Q: The target is the resolvase/invertase-type recombinase catalytic domain-containing protein from Streptomyces: MNGDVMAPLVFIYDRCASRNHRDLDMRLVGCHTYVDRMGWALAGRSPWRDLGPDALSTHRPALATMAEAMQEAAGHREVLCLVHTWGRLATDETHRLVLQQRIIEAGGYTLTTFGESDRHTLRAVLVGRGT

The starting minibinder has 77 residues: PTKLYKEILELAKKEFLEIVKEFGLDMDDPNVSFDDIADDAIEYVASEYGLIPESEEDKKQLIKDIKEWYNKDIKGQ

The predicted pose of the binder on its target:
């Protein structure tokens, strides 16, 4: 019963425009600590980081690469994106929802280190999907 | 606005311009996120100087004030 369910595979994401990565590094330690505390599996290339001007771009190239890796893994196990706070995806709510939707379309969901999740609520809000 | 608010705003404007200059950002490019730059500038002020907005509403207003200032005083040249 419970022994047959694999732990979710966690994809850590963050971004940082600044050349000083101290705050980025502290947030990533927090994400890794959260994964360890939950006893979950970490995706081998974690963390995905959009740095410098990529952190300020609506495209978020590292997030896009992460979503591709999530999509590949989603056929085999539960996958989720872990961020420190919602703002690490985007400051603007509309842009954040678009990025959350990319993660949902990859077969995953987003979780913060404060236990907040879009696993069920965001899917119902974003697209008026009947299911 | 409070003395704290005004101090954060002036420092964040300076940092905003440093970010734009450092990365050579084209602020007319729709793929460049003004709000992310302003947020990053405000976070830098908080981290470097310990000057933290008193509320999320103040932070949102700071972003709006930075945008208004940029459009009037920087882009209008």
């Amino acid at each position: 019963m419970n022994g047959d369910v694999m732990a979710p595979l966690v994809f850590i994401y963050d971004r940082c425009a600044s050349r000083n990565h101290r705050d980025l590094d502290m947030r990533l330690v927090g994400c890794h600590t959260y994964v360890d505390r939950m006893g979950w599996a970490l995706a081998g290339r974690s963390p995905w980081r959009d740095l410098g001007p990529d952190a300020l771009s609506t495209h978020r190239p590292a997030l896009a690469t992460m979503a591709e890796a999530m999509q590949e893994a989603a056929g085999h196990r539960e996958v989720l994106c872990l961020v420190h706070t919602w703002g690490r995806l985007a400051t603007d709510e509309t842009h954040r929802l678009v990025l959350q939707q990319r993660i949902i379309e990859a077969g995953g969901y987003t979780l913060t280190t404060f236990g907040e999740s879009d696993r069920h609520t965001l899917r119902a809000v974003l697209v008026g999907r009947g299911t | 606005p409070t003395k704290l608010y005004k101090e954060i705003l002036e420092l964040a404007k300076k940092e905003f311009l440093e970010i734009v200059k450092e990365f050579g950002l084209d602020m007319d490019d729709p793929n460049v996120s003004f709000d992310d730059i302003a947020d990053d500038a405000i976070e830098y002020v908080a981290s470097e100087y310990g000057l933290i907005p008193e509320s999320e509403e103040d932070k949102k207003q700071l972003i709006k004030d930075i945008k208004e200032w940029y459009n009037k005083d920087i882009k209008g040249q």

What is the site like?

A: It is mostly loops, including target A17 to N20, S57 to R60 and A90 to D92, with nonpolar P53 and L56 and charged R15 and D23 alongside. All structures and binding changes here are computed predictions, not measurements.

Q: If L25R and N31D go into the binder, is the complex more or less stable?

A: Less stable, by prediction. Both add charge at loop positions. Neither this design nor the start docks convincingly, so no contacts explain the drop. The start remains the working design.

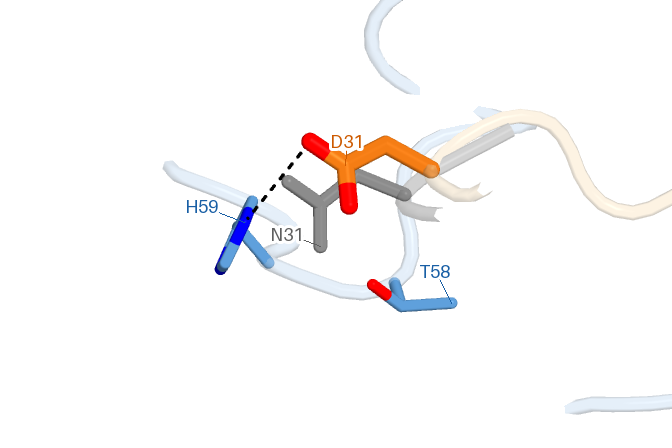
Binder N31D with target T58 and H59, the old side chain gray, the new one orange and target residues blue. Only one of the repeated predictions is pictured each time, with dashes for its possible hydrogen bonds; the discussion ignores those that don't recur across predictions.

Q: Is it true that V32E and S47E leave binding unaffected?

A: No, predicted binding drops. Acids replace a loop valine and a helix 2 serine, and the binder's placement stays uncertain.

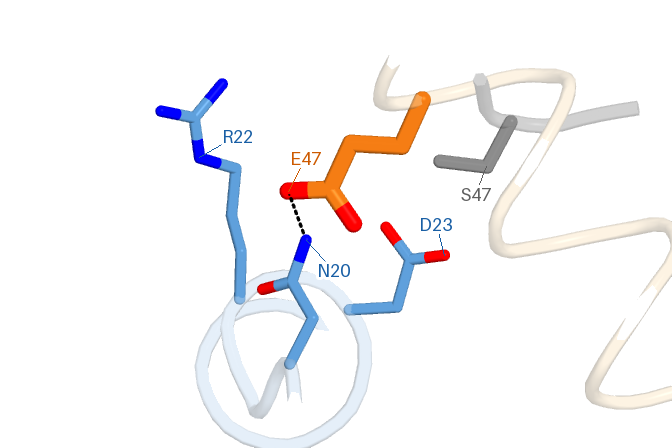
Binder S47E with target N20, R22 and D23.

Q: Before I order D36Y with D40H, do they hurt binding?

A: Yes, modelled binding suffers. Two helix 2 aspartates become bulkier rings, with no reliable interface to show why that fares worse.

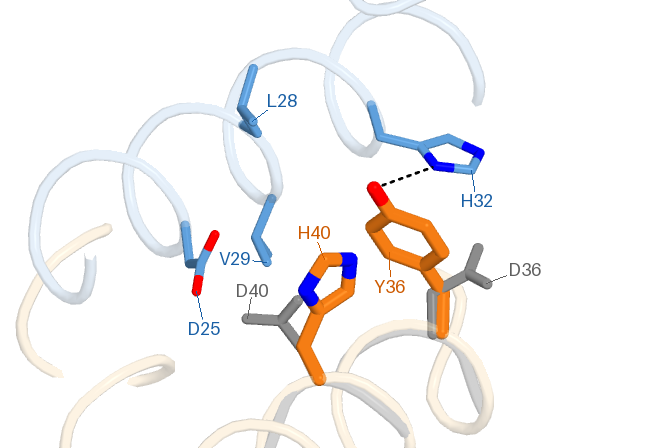
Binder D36Y and D40H with target D25, L28, V29 and H32, the old binder overlaid on the new pose.

Q: Does N31K represent an improvement?

A: No, a predicted regression. Lysine puts a long, positive side chain in place of the loop's short, neutral amide, and docking remains unresolved.

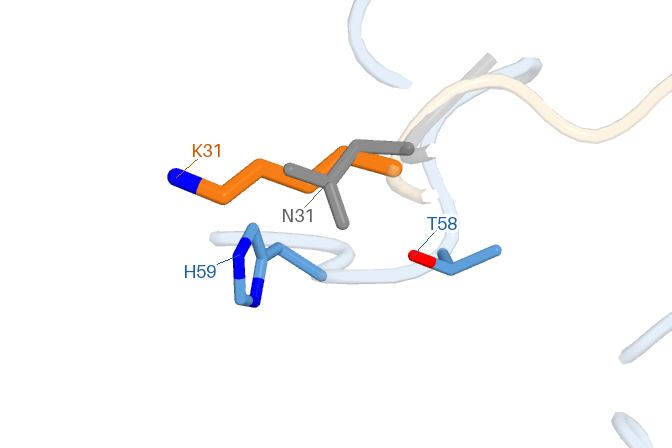
Binder N31K with target T58 and H59.

Q: Does F23Y with D39L enhance affinity over the working design?

A: No, expected affinity is diminished. Helix 1 gains a hydroxyl and helix 2 trades an acid for a hydrophobic side chain, without settling the binder anywhere.

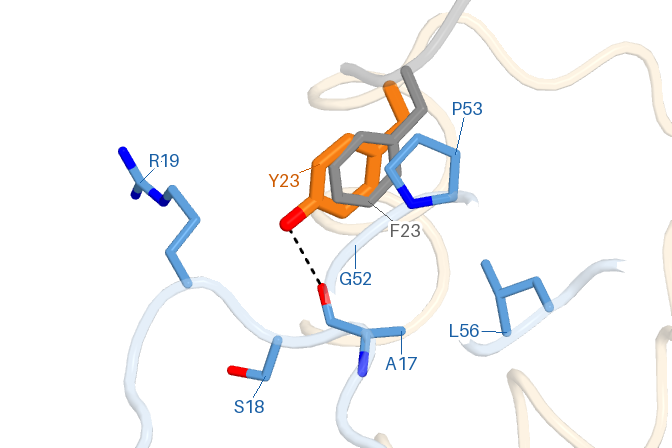
Binder F23Y with target A17, S18, R19, G52, P53 and L56.

Q: True or false: with F23L, N31D and I37V, the binder no longer binds as well.

A: True, it is predicted to bind less well. Helix 1 loses a ring, the loop gains an acid and helix 2 loses a methyl group. The pose is uncertain, and the effects cannot be separated.

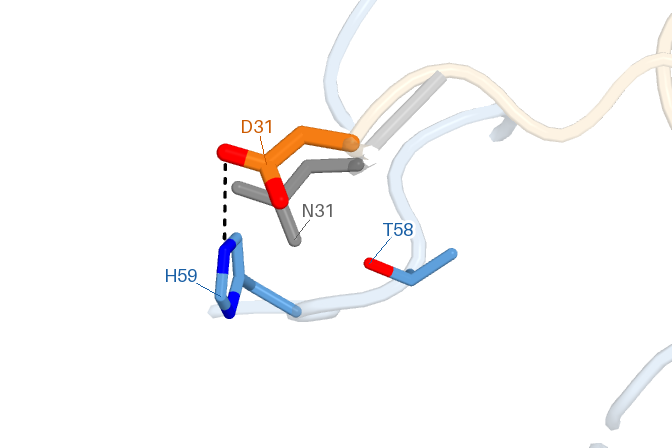
Binder N31D with target T58 and H59.

Q: Would E22K, F23Y and D40R make the complex more or less stable?

A: Less stable, as modelled. Acids in helices 1 and 2 turn positive and the ring gains a hydroxyl, but no trustworthy contacts emerge.

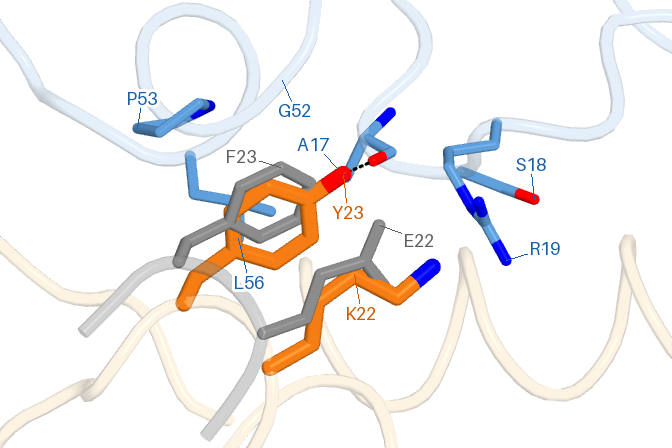
Binder F23Y and E22K with target A17, S18, R19, G52, P53 and L56.

Q: Would E22L, P30F and N31A leave binding unaffected?

A: No, computed binding falls. Helix 1 and the loop become greasier, and the loop loses its rigid proline. The binder still lacks a clear position.

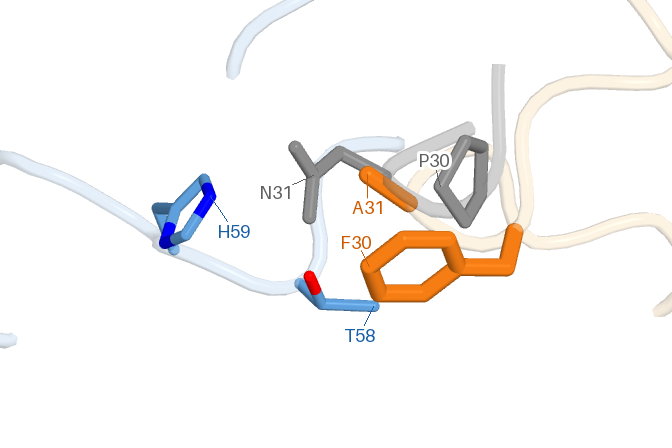
Binder N31A and P30F with target T58 and H59.

Q: Before E22D goes on the order sheet, does it hurt binding?

A: Yes, predicted binding suffers. This helix 1 mutation keeps the charge but shortens its reach, though no dependable pose shows whether reach matters. The working design is still the start.

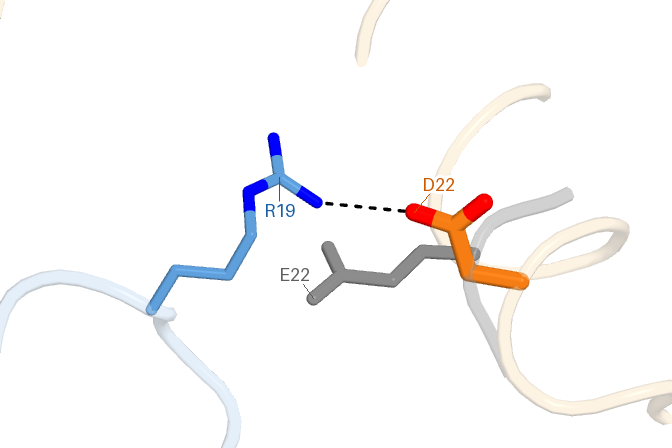
Binder E22D with target R19.

Q: Is D36N with I37V an improvement?

A: Yes, a predicted improvement, and the binder now has a credible pose. In helix 2, binder N36 hydrogen-bonds to target R15 and T91, including the T91 backbone, and rests against A90. Binder V37 meets target L56.

Unlike aspartate, asparagine's side chain can donate hydrogen bonds as well as accept them, which may suit these partners. Neither mutation is tried alone, so the credit belongs to the pair. Both enter the working design.

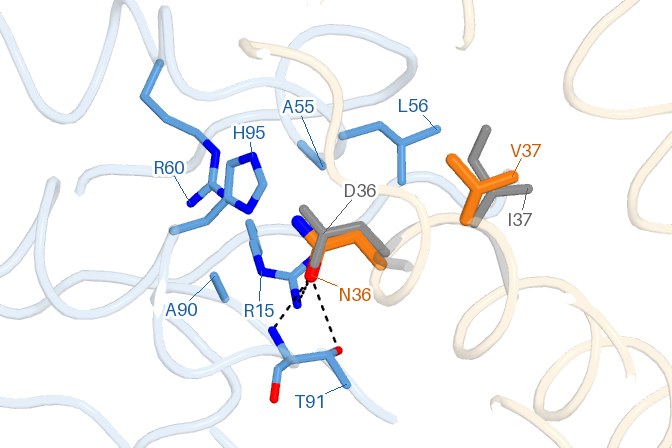
Binder D36N and I37V with target R15, L56, A90 and T91.

Q: Do D40A, A46S and S47N enhance affinity over that working design?

A: Yes, computed affinity is enhanced. All three lie in helix 2. Binder D40 only grazes target R15, A17 and L56, and A40 still brushes the last two. Position 46 makes no lasting contact either way. Binder S47 hydrogen-bonds to target N20, whereas N47 leans against it.

A backbone hydrogen bond between binder S33 and target L56 also disappears, so the contacts do not readily explain the gain. Removing a charge beside nonpolar residues may help. All three mutations carry forward.

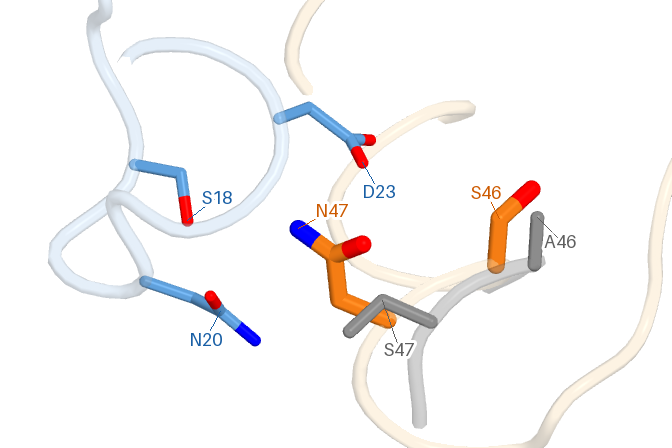
Binder S47N and A46S with target S18, N20 and D23.

Q: True or false: with D39L and E43A, binding falls short of the working design's.

A: True, predicted binding is far weaker, and the defined pose is lost. In helix 2, binder D39 sits against target T91 and hydrogen-bonds to it, a bond leucine's side chain cannot make. Binder E43 lies near target D23, so alanine might be expected to ease repulsion. That makes losing D39 the likelier cause, though it is not isolated. Neither mutation is kept.

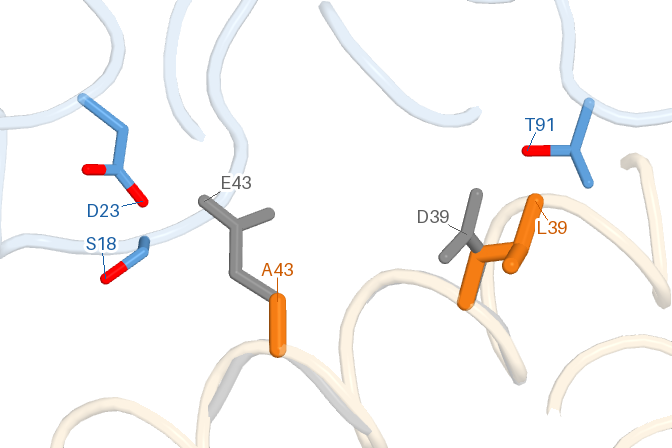
Binder E43A and D39L in overlay, with target S18, D23 and T91.

Q: With E22A, F23D and V32S, is the complex more or less stable?

A: Far less stable in the prediction, with no convincing placement left. In the working design, binder E22 in helix 1 forms a salt bridge with target R19, and binder F23 lies against target G52, P53 and L56. Binder V32, in the loop, skims target L56, S57 and H95.

Putting an acid against that nonpolar patch is plausibly costly, but the lost salt bridge and valine may contribute. The working design stands.

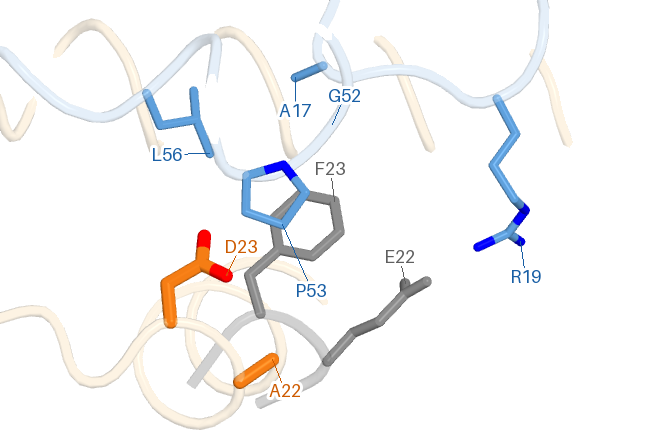
Binder F23D and E22A with target A17, R19, G52, P53 and L56.

Q: Is it true that A40F leaves binding unaffected?

A: No, modelled binding drops sharply. The helix 2 alanine hardly reaches target A17 and L56, while phenylalanine presses against both and S18 too. More contact is not necessarily better: the ring may be too bulky for the helix to seat well. A40 stays.

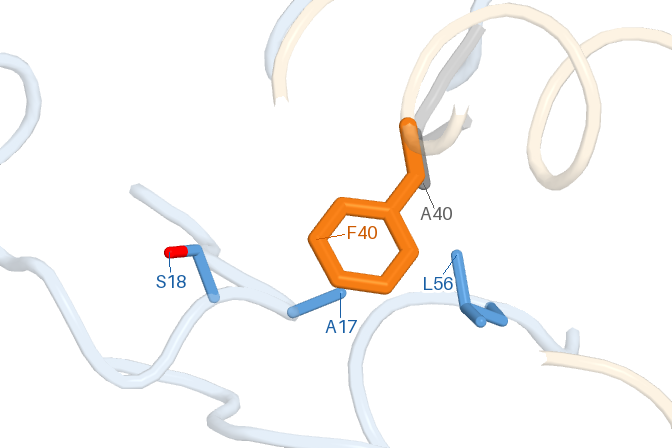
Binder A40F with target A17, S18 and L56.

Q: Before I order D35M with N36S, do they hurt binding?

A: Yes, predicted binding suffers badly. In helix 2, binder M35 touches target T91 and D92 as D35 does, without the like charge beside D92. Binder S36 keeps the hydrogen bond to target R15 and contact with L56, but loses T91 and A90.

Elsewhere, binder S33 regains its backbone bond to target L56 but loses its bond to D92 and contact with H95. Binder P30 also loses its backbone bond to target H95. Serine may be too short to sustain the network, although methionine could share the blame. Both are dropped.

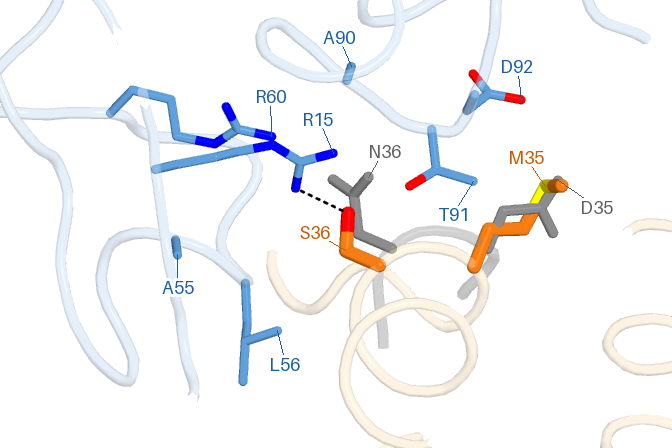
Binder N36S and D35M with target R15, L56, A90, T91 and D92.

Q: Does I66A represent an improvement in binding?

A: Yes, a large predicted improvement, and it is kept. Neither isoleucine nor alanine at this helix 3 position makes steady contact with the target, so the contacts offer no explanation. The smaller side chain might alter how the binder's helices fit together.

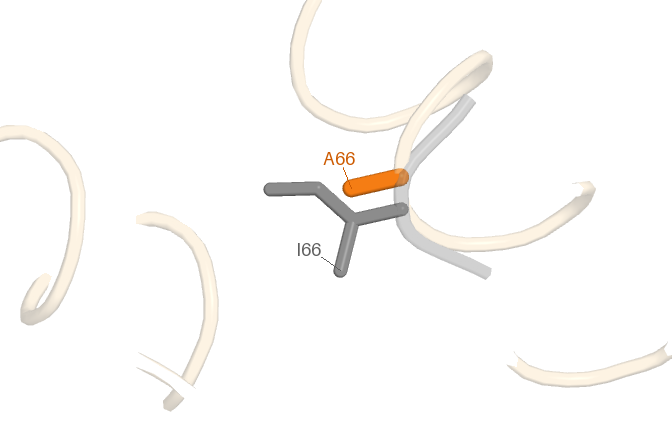
Binder I66A, with no target residue near enough to draw.

Q: Which design is best overall?

A: The one carrying D36N, I37V, D40A, A46S, S47N and I66A, which has a confidently modelled interface and is predicted to bind far better than the start: PTKLYKEILELAKKEFLEIVKEFGLDMDDPNVSFDNVADAAIEYVSNEYGLIPESEEDKKQLIKDAKEWYNKDIKGQ

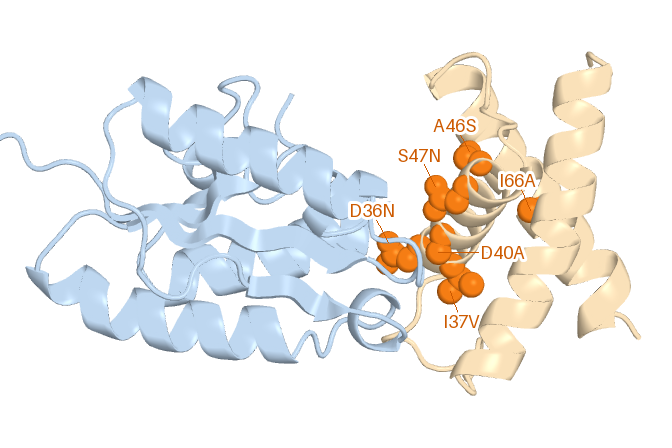
The final complex, target pale blue and binder pale orange, with side chains that differ from the start as orange spheres.

Q: What does this target want from a binder?

A: The predictions favor a polar centre on helix 2: an amide at binder 36 linking target R15 and T91, and an acceptor such as D39 for T91. They favor a nonpolar ring at binder 23 against target G52, P53 and L56, and a small residue at binder 40.

In the binder's loop, the P30 backbone, N31 and S33 hydrogen-bond to target H95, T58 and D92, respectively. Binder D35 rests against target T91 and D92, while binder Y44 and N47 meet target S18 and N20. Away from the interface, alanine is preferred to isoleucine at binder 66.

Single mutations argue against a bulky ring at binder 40, lysine at 31 and a shorter acid at 22. Combined mutations warn, less specifically, against charge at 23, serine at 36 and leucine at 39. Both designs that remove a like-charge pairing while giving up hydrogen bonds to target T91 fare far worse, so the predictions favor preserving those bonds.